Designing a nanobody against a bacterial HEPN domain-containing protein

Target sequence: MYLEDLCFDAQQAAEKALKALCIERGIEFPYVHDLARLITLLQDEGQPVPDEVTEAGRLTRYAVFTRYPGLDDPVTEEDHNRAVSIAERVVEWVEDRLDAGGGTPDS

Starting nanobody (VHH) sequence: QVQLVESGGGLVQPRGSLRLSCAASGFTVRLVKMSWYRQAPGKEREMVSTIDRVGGKINYSDSVKGRFTISRDNAKNTVYLHMNSLKPEDTAVYYCNAQLFSGNPWGQGTQVTVSS

The site is a helical surface of the target. It mixes nonpolar residues, including Phe8, Ala13, Ala17, Val84, Ala87, Val91 and Leu98, with acidic ones, including Asp5, Asp9, Glu88, Glu92, Glu95 and Asp99, and the basic Lys16. Both chains are numbered sequentially, without an antibody numbering scheme.

None of these binders has been made or tested, so all structures and binding effects are predictions. Every mutation is in the binder and is judged against the parent sequence, the best design up to that point.

Variant 1. Problem: Is the combination of Arg30 to Asn and Gly55 to Asn predicted to strengthen or weaken binding? Solution: It is predicted to weaken it, and the parent stays. In the parent, Arg30 in CDR1 packs against target Glu92 and forms a salt bridge with target Glu95, which also hydrogen bonds to the backbone of Gly55 in CDR2. The variant has no reliable pose. Neutral Asn cannot replace the salt bridge, though either mutation could be responsible.

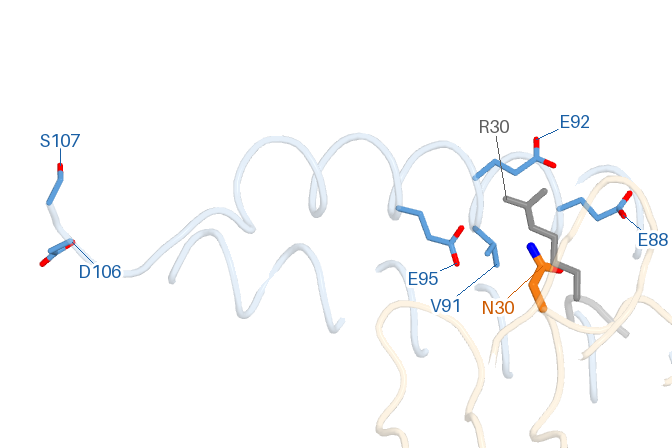
Arg30 to Asn near target Glu92 and Glu95, with the old side chain gray, the new one orange and target residues blue. These views use one predicted model apiece and draw its polar contacts as dashes; the text counts only contacts that most of the models share.

Variant 2. Problem: Should Ser102 to Trp be considered a gain-of-binding mutation? Solution: No, a large loss is predicted. Ser102 in CDR3 lies against target Met1 and Asp5, whereas the Trp variant cannot be placed with confidence. A bulky indole probably does not fit where the loop runs close to the target.

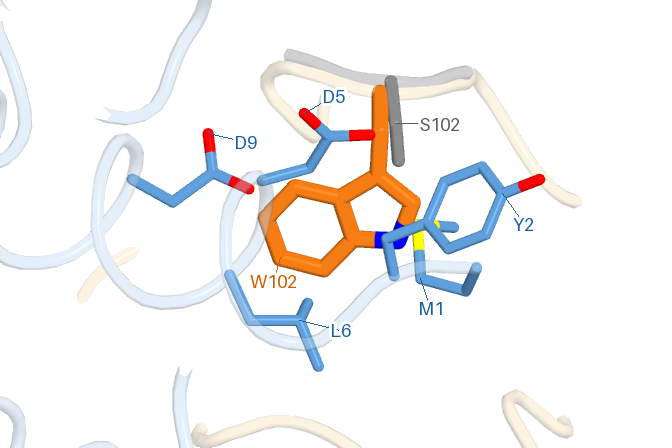
Ser102 to Trp, overlaid on the parent's pose, near target Met1, Asp5 and Asp9.

Variant 3. Problem: Would Leu100 to Ile make a stronger or a weaker candidate? Solution: Neither; it seems equivalent in the model, so Leu stays. Leu100 in CDR3 rests on target Met1 and Asp9, while Ile only grazes target Leu6 and Asp9. The lighter contact has no evident cost in this parent.

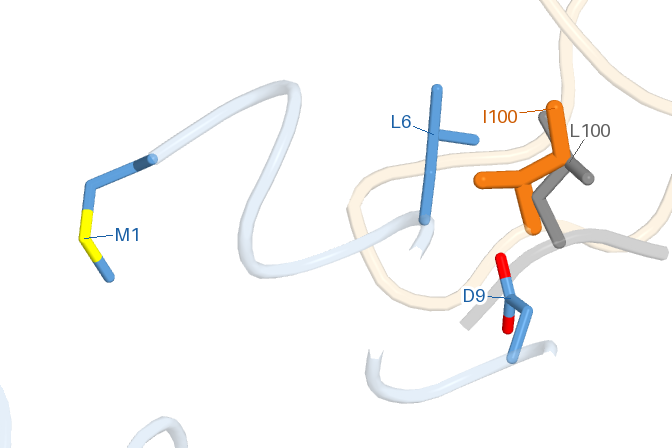
Leu100 to Ile near target Met1, Leu6 and Asp9.

Variant 4. Problem: Would Arg30 to Trp be preferred over the parent sequence? Solution: No, the parent is expected to bind far better. The salt bridge to target Glu95 becomes impossible, and no dependable pose emerges. Like Asn, Trp lacks a positive charge, which suggests that this acidic patch favors a basic partner.

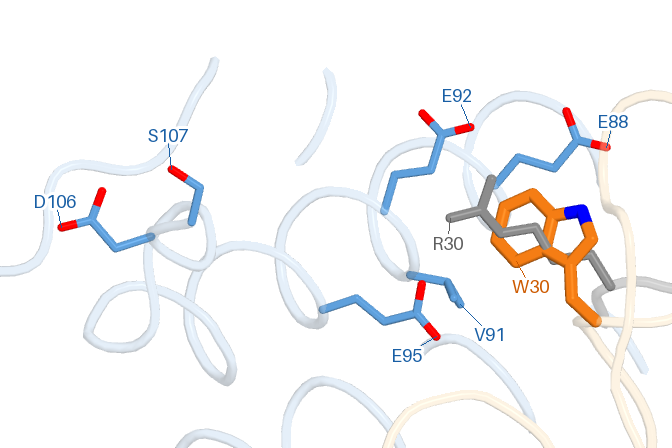
Arg30 to Trp near target Glu88, Glu92 and Glu95.

Variant 5. Problem: After Leu31 to Ala and Leu100 to Met, does the binder hold the target more or less tightly? Solution: Much less tightly, by prediction, and both are dropped. Leu31 in CDR1 nestles among target Ala10, Ala13, Val84, Ala87 and Glu88, and Leu100 meets target Met1 and Asp9. The variant's placement is uncertain. Ala would plausibly leave a hollow in the largely nonpolar pocket around Leu31, but Met100 may share the blame.

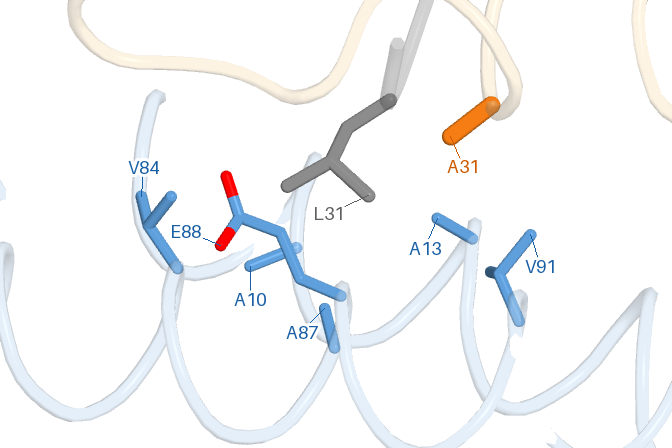
Leu31 to Ala near target Ala10, Ala13, Val84 and Ala87.

Variant 6. Problem: What is the effect of Phe101 to Ser on affinity? Solution: Predicted affinity increases, and this becomes the parent sequence. Phe101 in CDR3 packs against target Phe8 and Arg67, with a backbone hydrogen bond to target Asp9. Ser gives up the Arg67 contact, keeps the other two, and adds hydrogen bonds to Asp9 and the backbone of target Asp5. A small hydroxyl seems to suit this polar spot better than a ring. Elsewhere, binder Arg72 gains a salt bridge with target Glu95, Gly55 loses its hydrogen bond to that residue, and Leu100 loosens on Asp9.

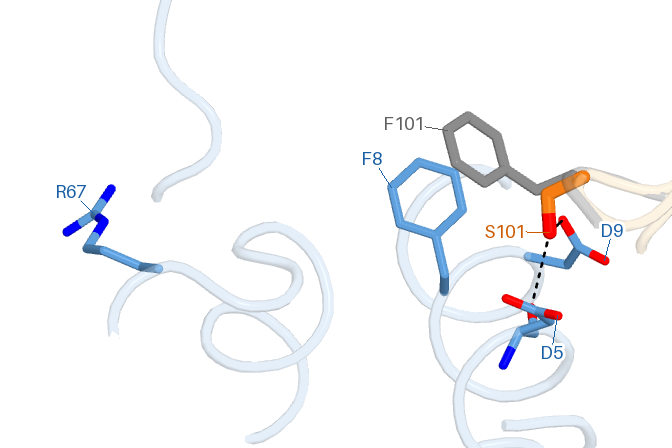
Phe101 to Ser near target Asp5, Phe8, Asp9 and Arg67.

Variant 7. Problem: Is Leu31 to Trp predicted to strengthen or weaken binding? Solution: It is predicted to weaken it greatly, so Leu stays. Leu's fit among target Ala10, Ala13, Val84, Ala87 and Glu88 gives way to an unresolved pose. Trp probably overfills the pocket. Taken with the Ala variant, this points to a need for a medium-sized hydrophobic side chain.

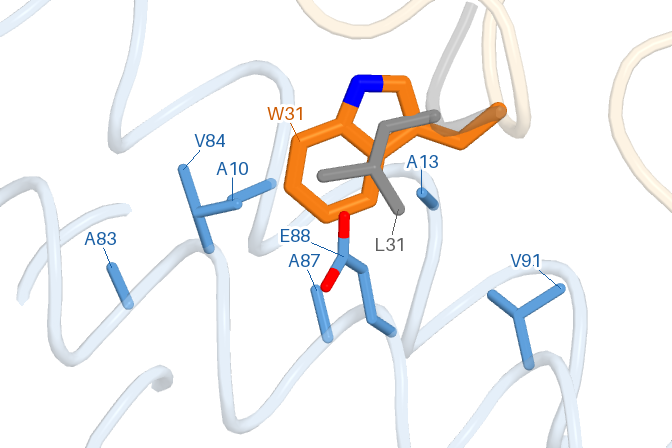
Leu31 to Trp near target Ala13, Val84, Ala87 and Val91.

Variant 8. Problem: With Ser101 now in place, should Leu100 to Ile be considered a gain-of-binding mutation? Solution: No, it is predicted to lose binding and is dropped. Leu only brushes target Asp9, and Ile brushes target Leu6 and Asp9. These faint contacts do not explain the loss. The same mutation is neutral in variant 3, so its effect may depend on the neighboring residue.

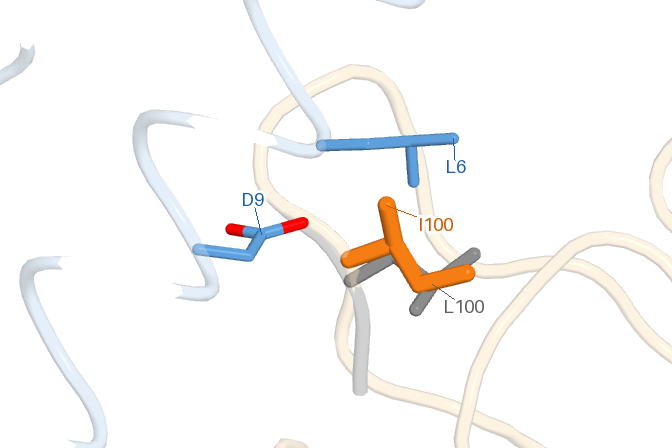
Leu100 to Ile near target Leu6 and Asp9.

Variant 9. Problem: Would Gly26 to Lys with Gly55 to Arg make a stronger or a weaker candidate? Solution: Stronger, according to the model, and both enter the parent sequence. Gly26 in CDR1 skims target Tyr2 and Leu6, and Lys adds only a light touch on target His80. Gly55 hardly reaches target Glu95 and Leu98, whereas Arg packs against Leu98. Binder Arg72 loses its salt bridge with Glu95. The long Arg side chain offers both nonpolar surface and a charge suited to acidic surroundings, but this pair does not separate the two contributions.

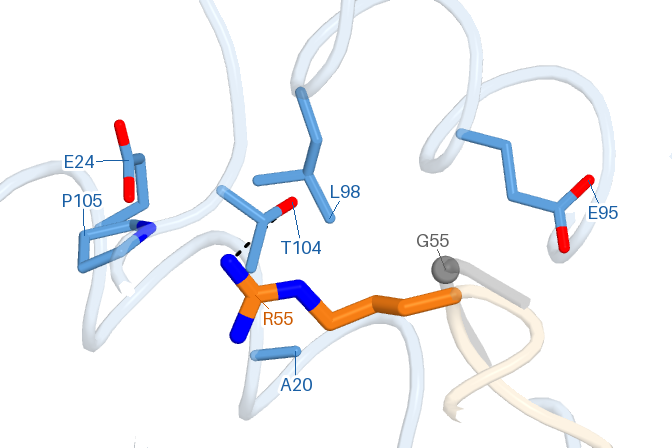
Gly55 to Arg near target Glu95 and Leu98.

Variant 10. Problem: Would Arg53 to Phe, Val54 to Ile and Ile58 to Thr, all in CDR2, be preferred over the parent sequence? Solution: Yes, the variant is predicted to bind better and becomes the parent. Arg53 lies on target Gln12 and Ala13, close to the like charge of target Lys16. Phe instead packs against target Ala13, Lys16 and Val91, plausibly replacing repulsion with nonpolar contact. Val54 touches target Ala13, Lys16 and Ala17, while Ile keeps only Ala17. Neither residue at 58 makes lasting contact. Binder Arg55 gains a salt bridge with target Asp99, while binder Leu31 and Val32 lose their packing on target Ala10 and Asp9, respectively. The credit belongs to the three mutations together.

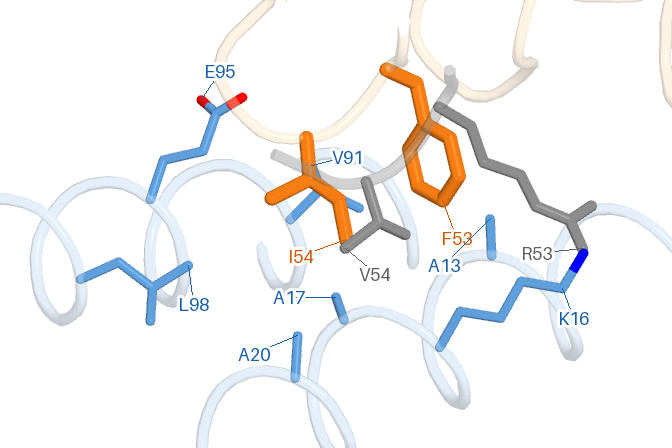
Arg53 to Phe and Val54 to Ile near target Ala13, Lys16, Ala17 and Val91.

Variant 11. Problem: After Ile54 to Glu, does the binder hold the target more or less tightly? Solution: Far less tightly, the prediction suggests, so Ile stays. Ile packs against target Ala17, but the Glu variant has no trustworthy pose. Pressing a carboxylate onto a nonpolar surface near target Glu95 is probably costly, whereas Val and Ile are both accommodated.

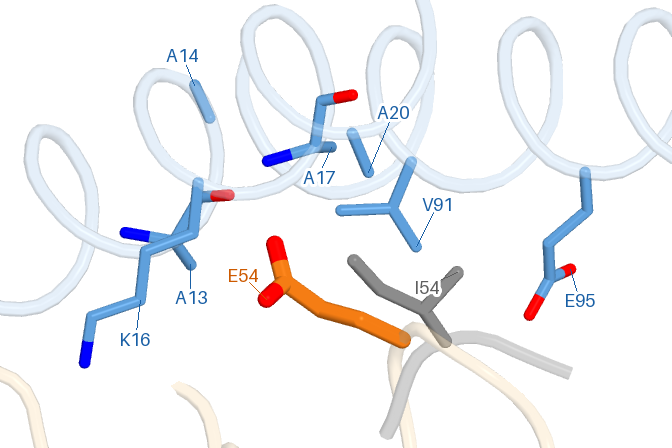
Ile54 to Glu, overlaid on the parent's pose, near target Lys16, Ala17 and Glu95.

Variant 12. Problem: What is the effect of Lys33 to Asn on affinity? Solution: No discernible effect is predicted, and the parent stays. Neither side chain at this CDR1 position keeps in contact with the target, which probably explains why the charge is dispensable.

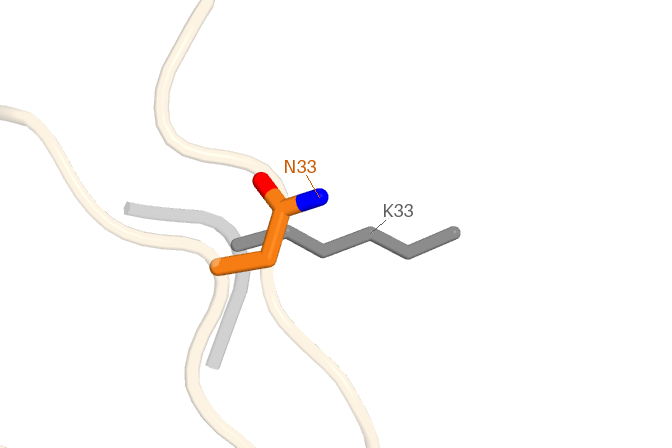
Lys33 to Asn, with no target residue close enough to show.

Variant 13. Problem: Is Lys33 to Asn with Lys57 to Arg predicted to strengthen or weaken binding? Solution: Neither; predicted binding stays about the same, and neither is kept. Position 57 in CDR2, like position 33, has no stable target contact before or after, and Arg preserves its charge.

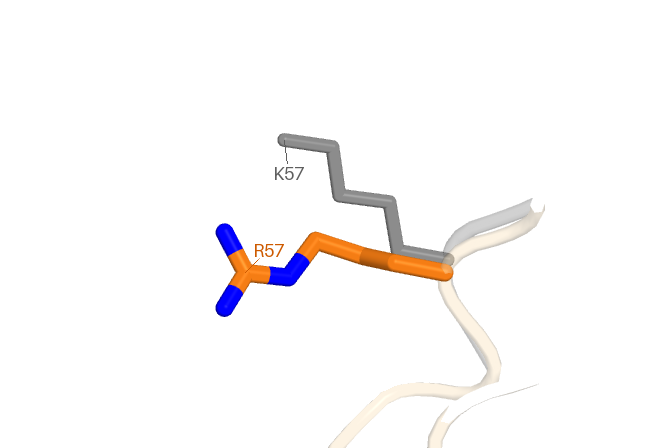
Lys57 to Arg, with no target residue close enough to show.

Variant 14. Problem: Should Phe53 to Ile be considered a gain-of-binding mutation? Solution: No, the predicted loss is large, and Phe stays. The ring spans target Ala13, Lys16 and Val91, and with Ile the binder finds no convincing placement. Hydrophobicity alone seems insufficient. The short, branched Ile may lack the reach that Phe and the earlier Arg both have.

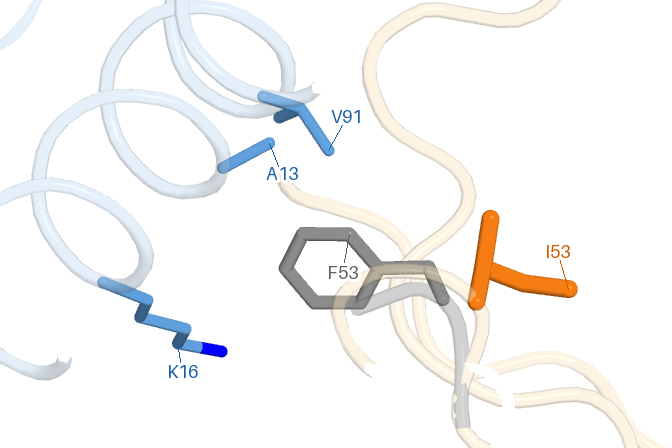
Phe53 to Ile, overlaid on the parent's pose, near target Ala13, Lys16 and Val91.

Variant 15. Problem: Would Lys26 to Arg, Arg30 to Lys and Ser101 to Gly make a stronger or a weaker candidate? Solution: Weaker, by prediction, so all are dropped. Arg26 packs against target Tyr2, where Lys grazes target Leu6 and His80. Lys30 moves the salt bridge from target Glu95 to Glu92. Gly101 keeps the backbone hydrogen bond to target Asp9 but loses Ser's packing on target Phe8 and Gln12. Binder Leu31 also comes away from target Val84. The lost packing or the shifted salt bridge could each account for the result.

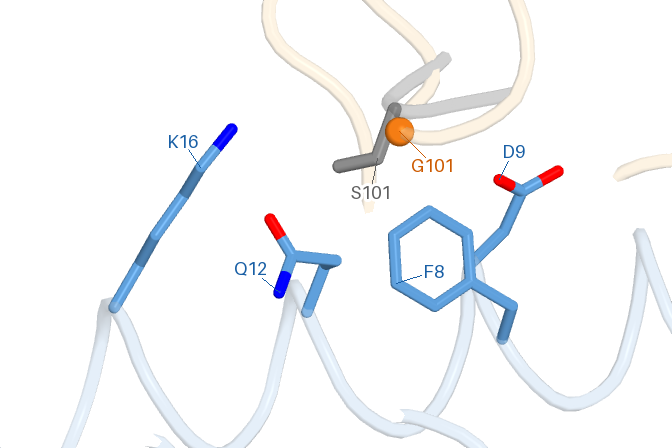
Ser101 to Gly near target Phe8, Asp9 and Gln12.

Variant 16. Problem: Would Val29 to Ile with Lys57 to Arg be preferred over the parent sequence? Solution: No; neither design is expected to bind better. Position 29 in CDR1 and position 57 remain without steady target contacts. Binder Arg30 picks up packing on target Glu88, and Leu31 on target Ala10, with no apparent benefit.

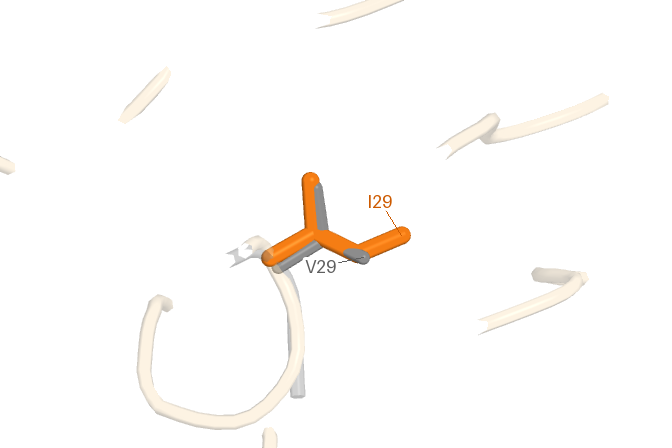
Val29 to Ile, with no target residue close enough to show.

Variant 17. Problem: After Asp52 to Glu, Gly56 to Ser and Lys57 to Arg, does the binder hold the target more or less tightly? Solution: Apparently neither; modelled binding looks unchanged, and the parent stays. These CDR2 positions form no lasting contacts in either version. New packing of framework Val2 on target Leu6, and of CDR1 Thr28 on target Val84, makes no evident difference.

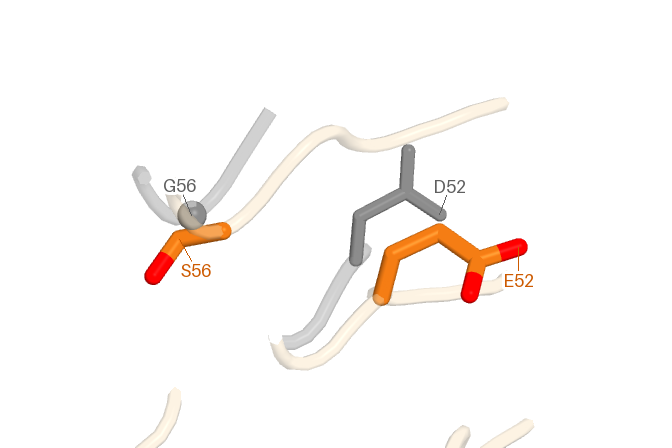
Gly56 to Ser and Asp52 to Glu, with no target residue close enough to show.

Variant 18. Problem: What is the effect of Gly56 to Ser alone on affinity? Solution: Predicted affinity is essentially unchanged, so Gly stays. Neither residue engages the target steadily, although binder Arg30 gains contact with target Glu88. The loop seems to tolerate a small side chain here.

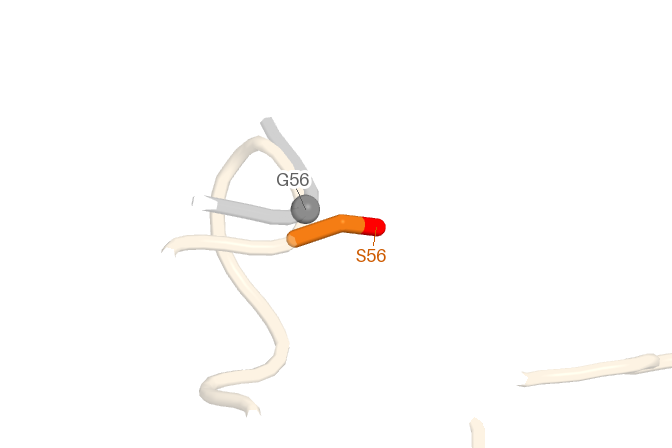
Gly56 to Ser, with no target residue close enough to show.

Variant 19. Problem: Is the combination of Lys26 to Gly, Lys33 to Asn and Lys57 to Arg predicted to strengthen or weaken binding? Solution: Neither; predicted binding holds level, and the parent stays. Gly26 trades Lys's slight contacts with target Leu6 and His80 for a backbone hydrogen bond to target Tyr2. Positions 33 and 57 still make no steady contact. Since that pair is neutral in variant 13, Lys26 looks dispensable, suggesting that Arg55 supplies the gain in variant 9.

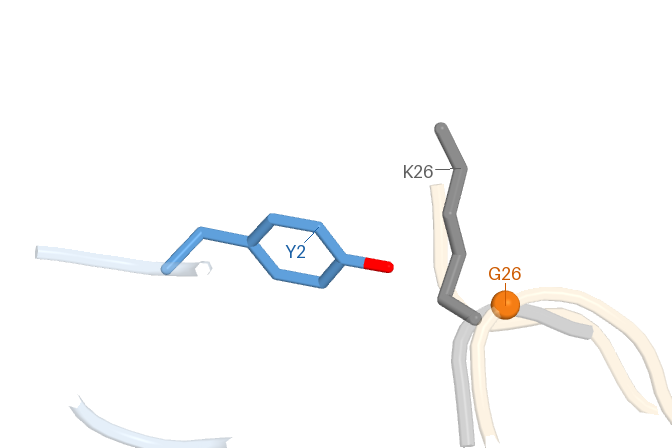
Lys26 to Gly near target Tyr2.

The best design overall is variant 10, with this sequence: QVQLVESGGGLVQPRGSLRLSCAASKFTVRLVKMSWYRQAPGKEREMVSTIDFIRGKTNYSDSVKGRFTISRDNAKNTVYLHMNSLKPEDTAVYYCNAQLSSGNPWGQGTQVTVSS

It carries Gly26 to Lys, Arg53 to Phe, Val54 to Ile, Gly55 to Arg, Ile58 to Thr and Phe101 to Ser. It is predicted to bind far better than the starting nanobody, with a confidently modelled interface.

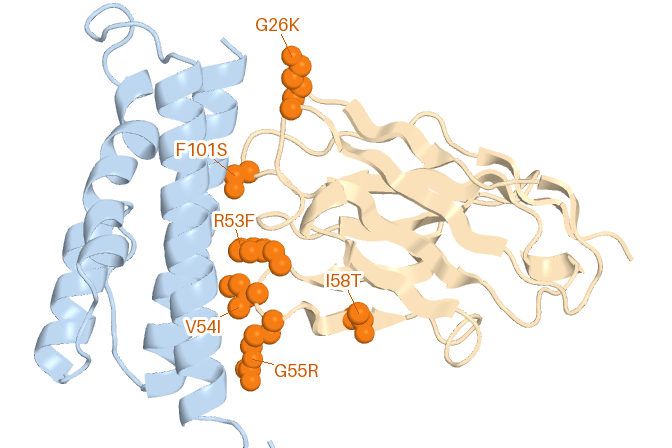
The final complex, with the target pale blue, the binder pale orange and side chains that differ from the start as orange spheres.

The predictions favor a nonpolar center on the binder: medium-sized Leu31 against target Ala13, Val84, Ala87, Glu88 and Val91, aromatic Phe53 across target Ala13, Lys16 and Val91, and aliphatic Ile54 on target Ala17. Beside it they favor long basic side chains, with Arg30 pairing with target Glu95, and Arg55 lying on target Leu98, pairing with Asp99 and hydrogen bonding to Glu95 through its backbone. In CDR3 they favor Leu100 against target Asp9, followed by small polar residues. Ser101 and Ser102 both hydrogen bond to Asp9, with Ser101 resting on target Phe8 and Gln12, and Ser102 on target Asp5.

The predictions disfavor Trp at binder positions 30, 31 and 102, an acid at 54, Ile at 53, and Ile at 100 once Ser101 is present. Shrinking Leu31 or replacing Arg30 with Asn or Lys also looks risky, though these are seen only in combinations. The mutations tried at 29, 33, 52, 56 and 57, which lack steady target contacts, leave predicted binding about the same.